Substitutions in an antibody Fv modeled against a Nonomuraea PIN domain-containing protein

The target was a PIN domain-containing protein from Nonomuraea, with the sequence: MRRAQFAAAGPLLVLDAQALSLLADNHADTVDLAEVSREDGYAATISVATLAEQRRTGQAAARMRWLRSRLVIVPVSEQLADLAAGLLECAGLDGHSNVIDALVTATAASTNAPGRLLTADGSHVPALCKAAVELGSRQIQWLKV

The starting Fv, numbered sequentially along each chain, was: VH: DVQLQESGPSLVKPSQTLSLTCSVTGDSVTSGILSWIRKFPGNRLEYMGYVIREGATYYNPSLKSRISITRDTSKNQYYLDLNSVTTEDTATYYCANLHKGYWGQGTLVTVSA VL: DIVLTQSPATLSVTPGNSVSLSCRASQSVLNNLHWYQQKSHESPRLLIKAASTRLSGIPSRFSGSGSGTDFTLSINSVETEDFGMYFCQQRLLFPYTFGGGTKLEIK

This is the structural model for those sequences.
Amino acid sequence: MRRAQFAAAGPLLVLDAQALSLLADNHADTVDLAEVSREDGYAATISVATLAEQRRTGQAAARMRWLRSRLVIVPVSEQLADLAAGLLECAGLDGHSNVIDALVTATAASTNAPGRLLTADGSHVPALCKAAVELGSRQIQWLKV
Amino acid sequence: DVQLQESGPSLVKPSQTLSLTCSVTGDSVTSGILSWIRKFPGNRLEYMGYVIREGATYYNPSLKSRISITRDTSKNQYYLDLNSVTTEDTATYYCANLHKGYWGQGTLVTVSA
Amino acid sequence: DIVLTQSPATLSVTPGNSVSLSCRASQSVLNNLHWYQQKSHESPRLLIKAASTRLSGIPSRFSGSGSGTDFTLSINSVETEDFGMYFCQQRLLFPYTFGGGTKLEIK
Repeated sequence: MRRAQFAAAGPLLVLDAQALSLLADNHADTVDLAEVSREDGYAATISVATLAEQRRTGQAAARMRWLRSRLVIVPVSEQLADLAAGLLECAGLDGHSNVIDALVTATAASTNAPGRLLTADGSHVPALCKAAVELGSRQIQWLKV
Repeated sequence: DVQLQESGPSLVKPSQTLSLTCSVTGDSVTSGILSWIRKFPGNRLEYMGYVIREGATYYNPSLKSRISITRDTSKNQYYLDLNSVTTEDTATYYCANLHKGYWGQGTLVTVSA
Repeated sequence: DIVLTQSPATLSVTPGNSVSLSCRASQSVLNNLHWYQQKSHESPRLLIKAASTRLSGIPSRFSGSGSGTDFTLSINSVETEDFGMYFCQQRLLFPYTFGGGTKLEIK
């Protein structure tokens, strides 16, 4: 399978909704981890599904629009959805409760390069990252904020 | 210019805790990542871990729970604690801001009975 | 962990000649390969980041090339101040790792 037919080709730092919100709020550790990852060659990225989880008004919306223009945004393809479903099955996780985490992890696993996940909620993320490696992805490392 | 300087004991007995201080001075004393790296006899370098601005830490799994990196922002100091040392922990220890390319001078720590 | 293998371990050169130092990674690090110099009794100094980007203040006789698994640091017309140890480093996958080093010495 040609991995170049996913959305992006290089290493991705994928932020979940909470990490994106923290970055928009200039949370110090989140900013530092994003900068570390940028210097390590990772492109700051979100799944399009993360946009659906975000709601902001006023000046916060302007800040988010600014960030969005600087992020790689990965749509949910059929291939990505199948990968996310496989991650859930491999990790033994309920699909309804974990589908967004699975899509975020699948996004990080969607290239021929290593991935990073920046997340404030690490309850199931380690299991999904391990599942991605078991299914043949490059190594996925998570950074908890 | 940013300067980093390691300090602490040069001799530690096996099973004790190795404790070092990194003092940071200069224009960017609180920015970025502070790393600890050690150089063993024979020139092998090992990355030990880092701490970021508000205290989150990331450690080399090879050091497991033996390592602790902490900071005191009021003093612009960073600390390395390595517990339960053995003679194999004998090394020159460096603190560094790797992304900006700043390194301390290094301090040799010998672990022997 | 990504293993970085540097060769040769020691390289003897007459000043004025050019040399190449090799770093090979156990798996692709893309362009995430950095070069350090460490002279006797000094701390490491970052020369080249991201395979080929020379830092400010580093003489133009230093250059880096390569990608993936095979990387080269080149020094054109070695000067006496260049003798010392050279290390490569990757920061793509944590933990970050260093190569074993190449000692550049006078012939």

All structures were modeled, and every effect on binding is a prediction drawn from them rather than a measurement.

The first mutant combined heavy-chain I33T with light-chain L30Y and was a far poorer predicted binder than the starting design, which remained the baseline. In CDR-H1, I33 had rested against V36 on a target helix, whereas the smaller, more polar threonine only grazed target D32. In CDR-L1, the tyrosine kept the leucine's contact with target P11 and also reached G10 and A113. Losing the hydrophobic contact with V36 may have outweighed these additions, although the paired substitutions could not be judged separately.

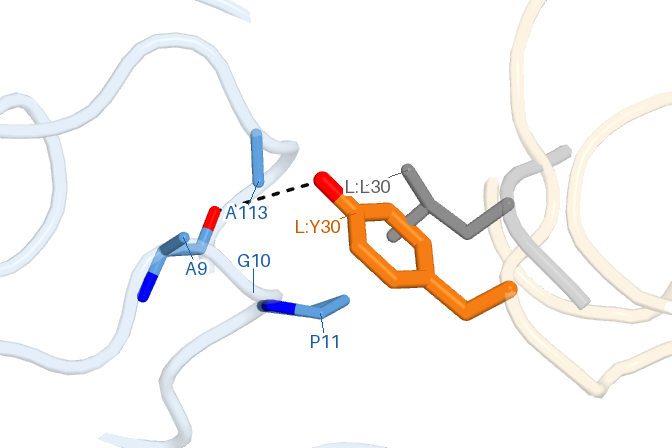
Light-chain L30Y is shown near target G10, P11 and A113, with the old side chain in gray, the new one in orange and target residues in blue. Here and below, any dashes link polar atoms that lie close in one sampled model; the text follows the consensus of the predictions, so the two can differ.

Heavy-chain S31R together with light-chain F94L was predicted to be advantageous, and this mutant became the baseline. S31, in CDR-H1, had made no lasting contact, while the arginine brushed target A28 and D32, bringing a positive charge toward an acidic stretch of helix. In CDR-L3, the leucine preserved the backbone hydrogen bond to target Q141. Heavy-chain G32 gained a backbone hydrogen bond to target D32, and heavy-chain H99 and light-chain N32 settled against target D40, while heavy-chain Y58 lost its contacts with target L143 and K144. Either substitution, or both, could have produced the improvement.

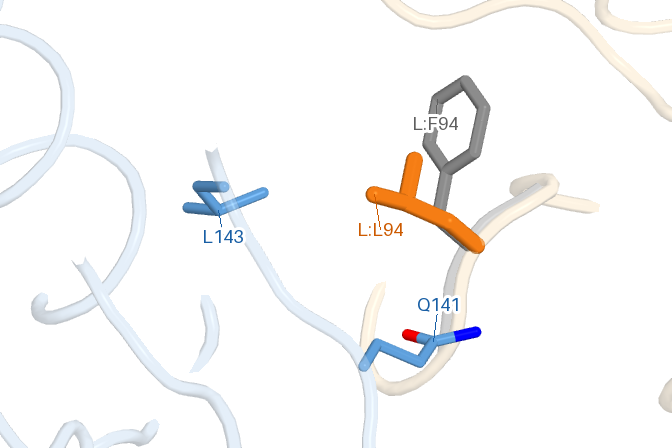
Light-chain F94L is shown with target Q141 and L143.

Pairing heavy-chain Y58Q with the light-chain reversion L94F gave a poorer predicted binder, and neither was kept. Y58, in CDR-H2, no longer had a stable contact in the baseline, and glutamine made only glancing ones with target W142 and L143. The restored phenylalanine retained the bond to target Q141, but light-chain N32 and Y96 no longer lay closely against target D40. A bulky ring at position 94 may have disturbed the seating of the light chain, though a cost from Y58Q could not be excluded.

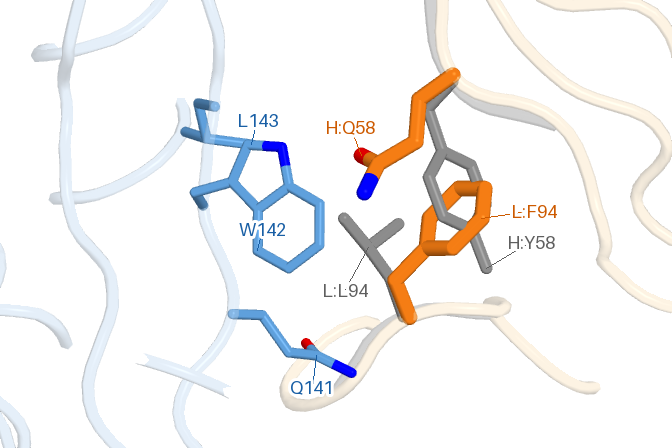
Light-chain L94F and heavy-chain Y58Q are shown with target Q141, W142 and L143.

Heavy-chain Y50R was predicted to be tolerated, but offered no clear gain and was set aside. The CDR-H2 tyrosine had lain against target L33, whereas arginine made only marginal contact with L33 and L143. Heavy-chain R53 gained contacts with target A28 and D32, and heavy-chain A56 formed a backbone hydrogen bond to target D29, while several others lapsed, including that of heavy-chain G32. These shifts may have balanced out, and the aromatic ring appeared dispensable.

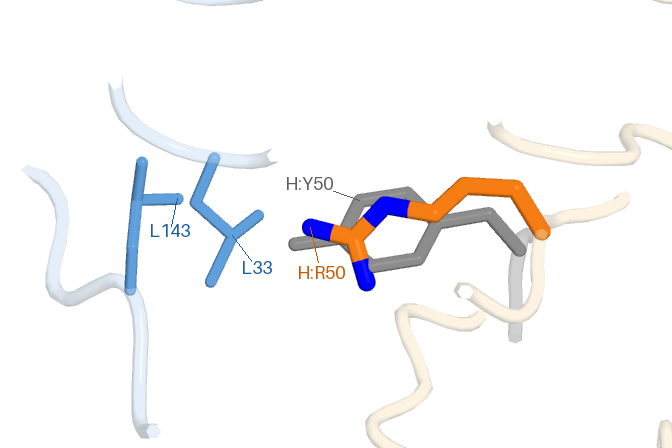
Heavy-chain Y50R is shown with target L33 and L143.

With heavy-chain G32S, predicted binding was essentially unchanged, so the baseline stood. The glycine's backbone hydrogen bond to target D32 disappeared, and serine found no steady partner. Heavy-chain A56, however, gained close contact and a backbone hydrogen bond with target D29, while heavy-chain H99 lost its packing against target D40. The heavy chain thus seemed able to exchange one attachment on this acidic surface for another.

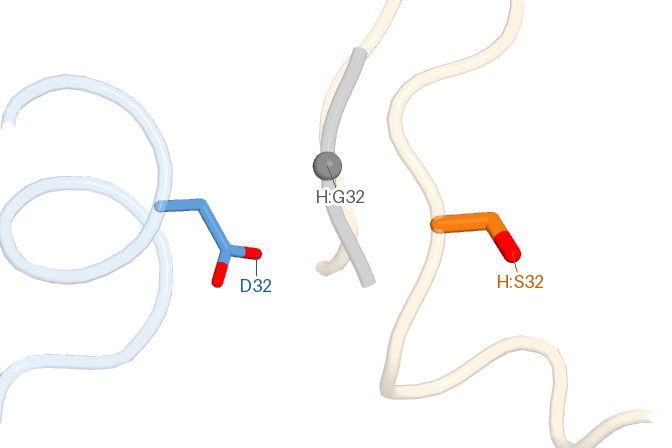
Heavy-chain G32S is shown with target D32.

Light-chain L93H combined with light-chain Y96R was predicted to be severely damaging and was discarded. In the baseline, these CDR-L3 residues had different roles: L93 lay against target loop residues P114 and Q139, and Y96 both covered target D40 and hydrogen-bonded to it. The mutant could not be placed reliably on the target, so its contacts could not be interpreted. Although arginine might seem a natural partner for aspartate, it would have added a positive charge near light-chain R91 and target R116. That crowding, or the loss of the leucine's nonpolar surface, was a possible cause.

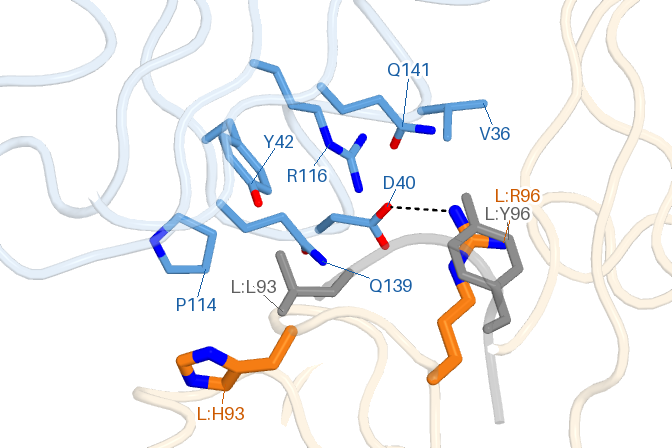
Light-chain Y96R and L93H are shown with target residues including D40, P114, R116 and Q139.

Light-chain L94I proved neutral for predicted binding and was not carried forward. Isoleucine maintained the backbone hydrogen bond to target Q141 and added a contact with target R116, to which light-chain R91 also gained a backbone hydrogen bond. The bond to Q141 had now persisted with phenylalanine, leucine and isoleucine, as expected of a main-chain interaction. The two aliphatic side chains appeared interchangeable, and the extra contacts brought no evident benefit.

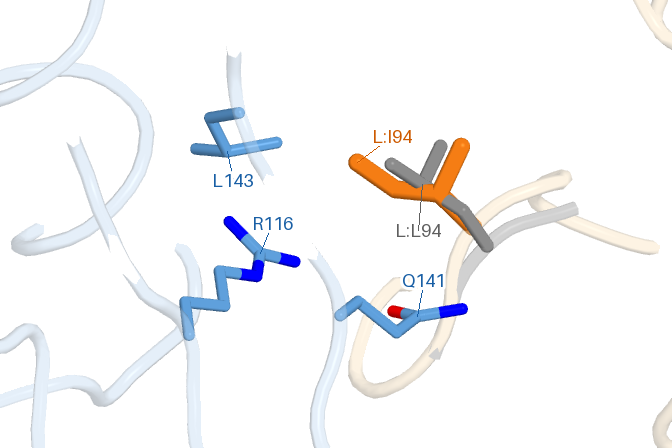
Light-chain L94I is shown with target R116, Q141 and L143.

The mutant carrying heavy-chain H99L and light-chain R91V was a much poorer predicted binder and was dropped. H99, in CDR-H3, had contacted target V36, E39 and D40 and hydrogen-bonded to D40, while R91, in CDR-L3, had formed a salt bridge with the same aspartate. No dependable model of the mutant complex emerged. Neither leucine nor valine has a side chain that can donate a hydrogen bond, so the pair probably deprived the D40 carboxylate of the polar partners it needed within the interface.

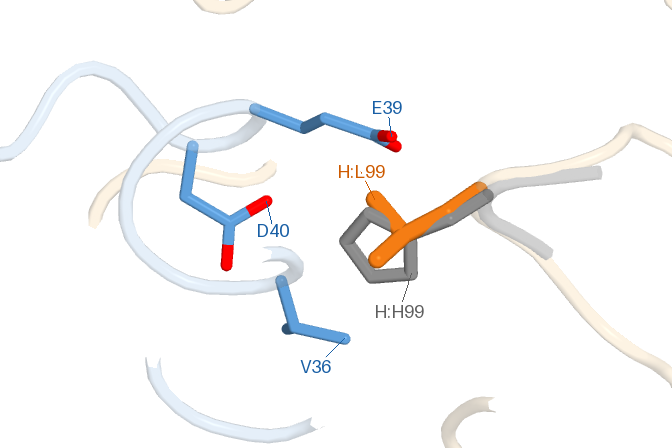
Heavy-chain H99L, laid onto the baseline pose, is shown with target V36, E39 and D40.

Light-chain R91H with light-chain L93Y was predicted to be damaging, and the baseline was retained. Histidine hydrogen-bonded to target D40 in place of the arginine's salt bridge, and tyrosine kept the leucine's contacts with target P114 and Q139. Light-chain N32 also lost its packing against D40. Because histidine is shorter than arginine and mostly uncharged at neutral pH, weaker pairing with D40 was a plausible explanation, but the tyrosine may have contributed.

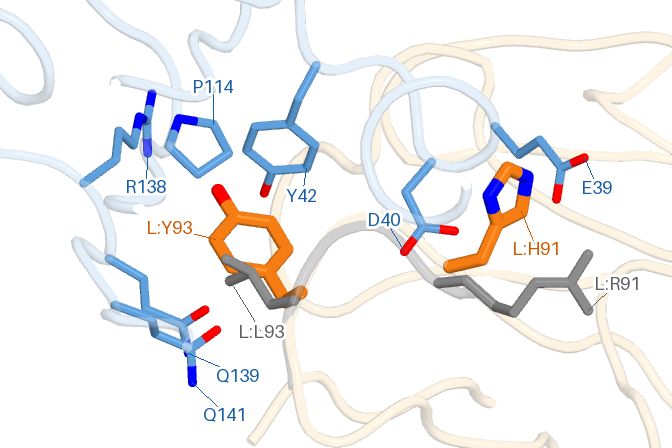
Light-chain L93Y and R91H are shown with target residues including D40, P114 and Q139.

A poorer predicted binder resulted from heavy-chain Y50V together with light-chain Y96F, and both were rejected. Valine did not maintain the contact that Y50 had made with target L33. Phenylalanine, lacking the hydroxyl of Y96, lost the hydrogen bond to target D40 and only skimmed D40 and R116. Since position 50 had accepted arginine, suspicion fell more on the missing hydroxyl, although valine is much shorter than arginine and could have carried its own cost.

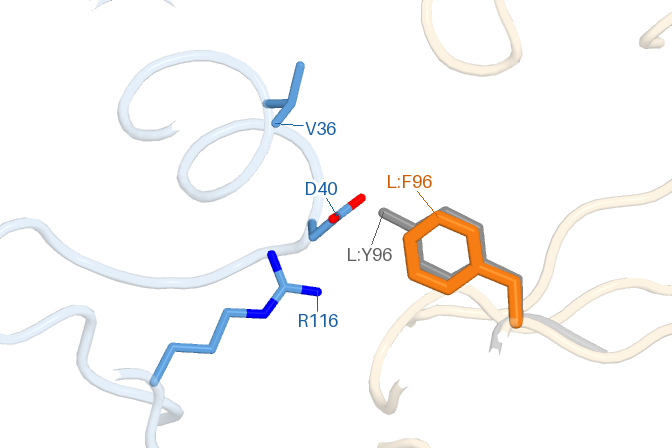
Light-chain Y96F is shown with target V36, D40 and R116.

Light-chain N32S yielded a better predicted binder and was adopted as the baseline. In CDR-L1, the asparagine had pressed against target D40 and hydrogen-bonded to its backbone. Serine kept the bond with less bulk, and light-chain R91 now packed against D40, while heavy-chain H99 ceased to. Farther away, heavy-chain E54 gained a hydrogen bond to target H27, and heavy-chain A56 met target K144. The smaller side chain may have let the Fv seat more favorably without giving up a polar anchor.

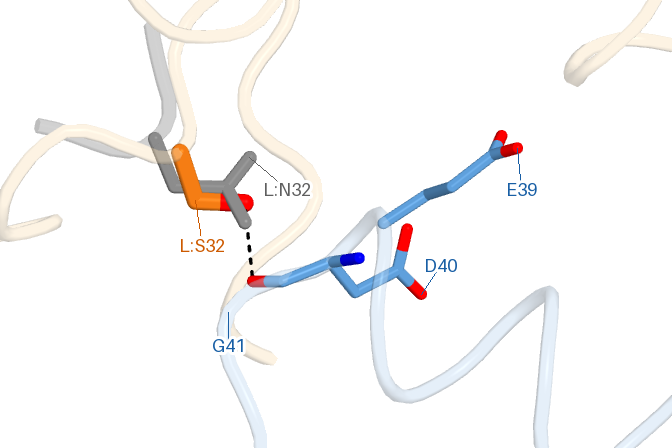
Light-chain N32S is shown with target E39, D40 and G41.

Light-chain R91K, despite conserving the charge, was predicted to be damaging and was not kept. In the new baseline, R91 lay against target D40 and made a backbone hydrogen bond to target R116, whereas lysine was only loosely in touch with either. Heavy-chain R31 and A56 also lost their packing against target D32 and K144, respectively. This single substitution suggested that positive charge alone was insufficient, and that the reach and flat guanidinium group of arginine mattered.

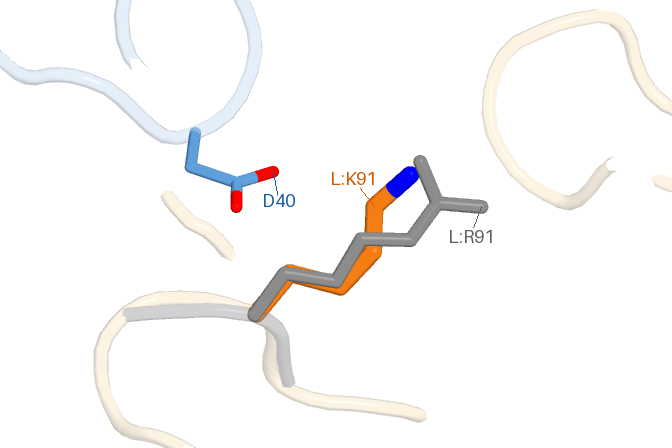
Light-chain R91K is shown with target D40.

The heavy-chain pair R31S and E54S was predicted to be tolerated, without an advantage that would displace the baseline. R31 had by this stage formed a salt bridge with target D32 and lain against A28, and serine preserved neither contact. In CDR-H2, E54 had hydrogen-bonded to target H27 but held its negative charge close to target D29. Serine gave up the H27 contact and removed the like-charge pairing, while keeping the backbone hydrogen bond to D29. Relief of repulsion may have offset the lost interactions, or neither side chain may have contributed much.

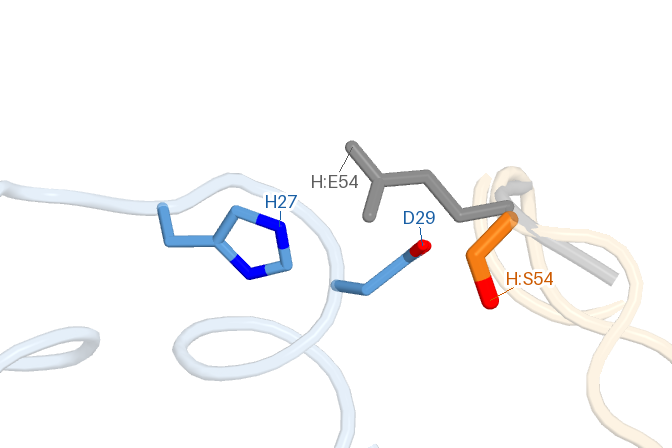
Heavy-chain E54S is shown with target H27 and D29.

Heavy-chain I33T on its own made a poorer predicted binder, leaving the baseline in place. The isoleucine's firm contact with target V36 gave way to faint contacts with L33 and V36. Heavy-chain R31 also lost its packing against target D32, and heavy-chain E54 its bond to target H27. Threonine shares the branching of isoleucine but offers less nonpolar surface, which probably suited this hydrophobic patch less well. The same substitution may therefore have explained part of the loss in the first mutant.

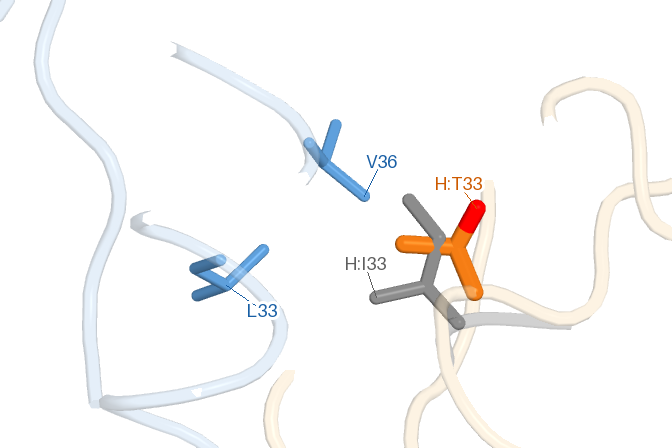
Heavy-chain I33T is shown with target L33 and V36.

The best design carried heavy-chain S31R and light-chain N32S and F94L. It had a confidently modeled interface and was a far better predicted binder than the starting Fv. Its sequence was: VH: DVQLQESGPSLVKPSQTLSLTCSVTGDSVTRGILSWIRKFPGNRLEYMGYVIREGATYYNPSLKSRISITRDTSKNQYYLDLNSVTTEDTATYYCANLHKGYWGQGTLVTVSA VL: DIVLTQSPATLSVTPGNSVSLSCRASQSVLNSLHWYQQKSHESPRLLIKAASTRLSGIPSRFSGSGSGTDFTLSINSVETEDFGMYFCQQRLLLPYTFGGGTKLEIK

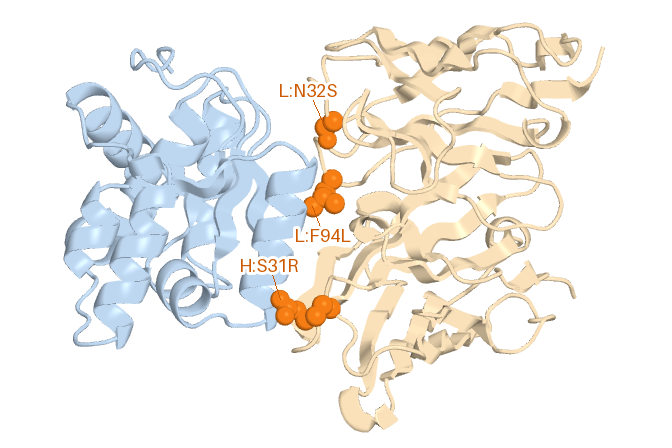
The final complex is shown with the target in pale blue, the binder in pale orange and the side chains that differ from the start as orange spheres.

Overall, the predictions favored a binder that surrounded target D40 with polar partners: arginine at light-chain 91, a small hydrogen-bonding serine at light-chain 32, tyrosine at light-chain 96 and histidine at heavy-chain 99. The first two preferences rested on single substitutions, and the others only on paired ones. They also favored a hydrophobic isoleucine at heavy-chain 33 against target V36, and accepted either leucine or isoleucine at light-chain 94. Light-chain L92 and L93 lay against target P114 in the best design, with backbone hydrogen bonds from positions 92 and 94 reaching target Y42, R116 and Q141, although L92 was never varied and L93 never alone. Heavy-chain positions 31, 32, 50 and 54 appeared more permissive. The predictions argued against removing hydrogen-bond donors around D40, substituting lysine for the arginine beside it, or placing a smaller polar residue against V36.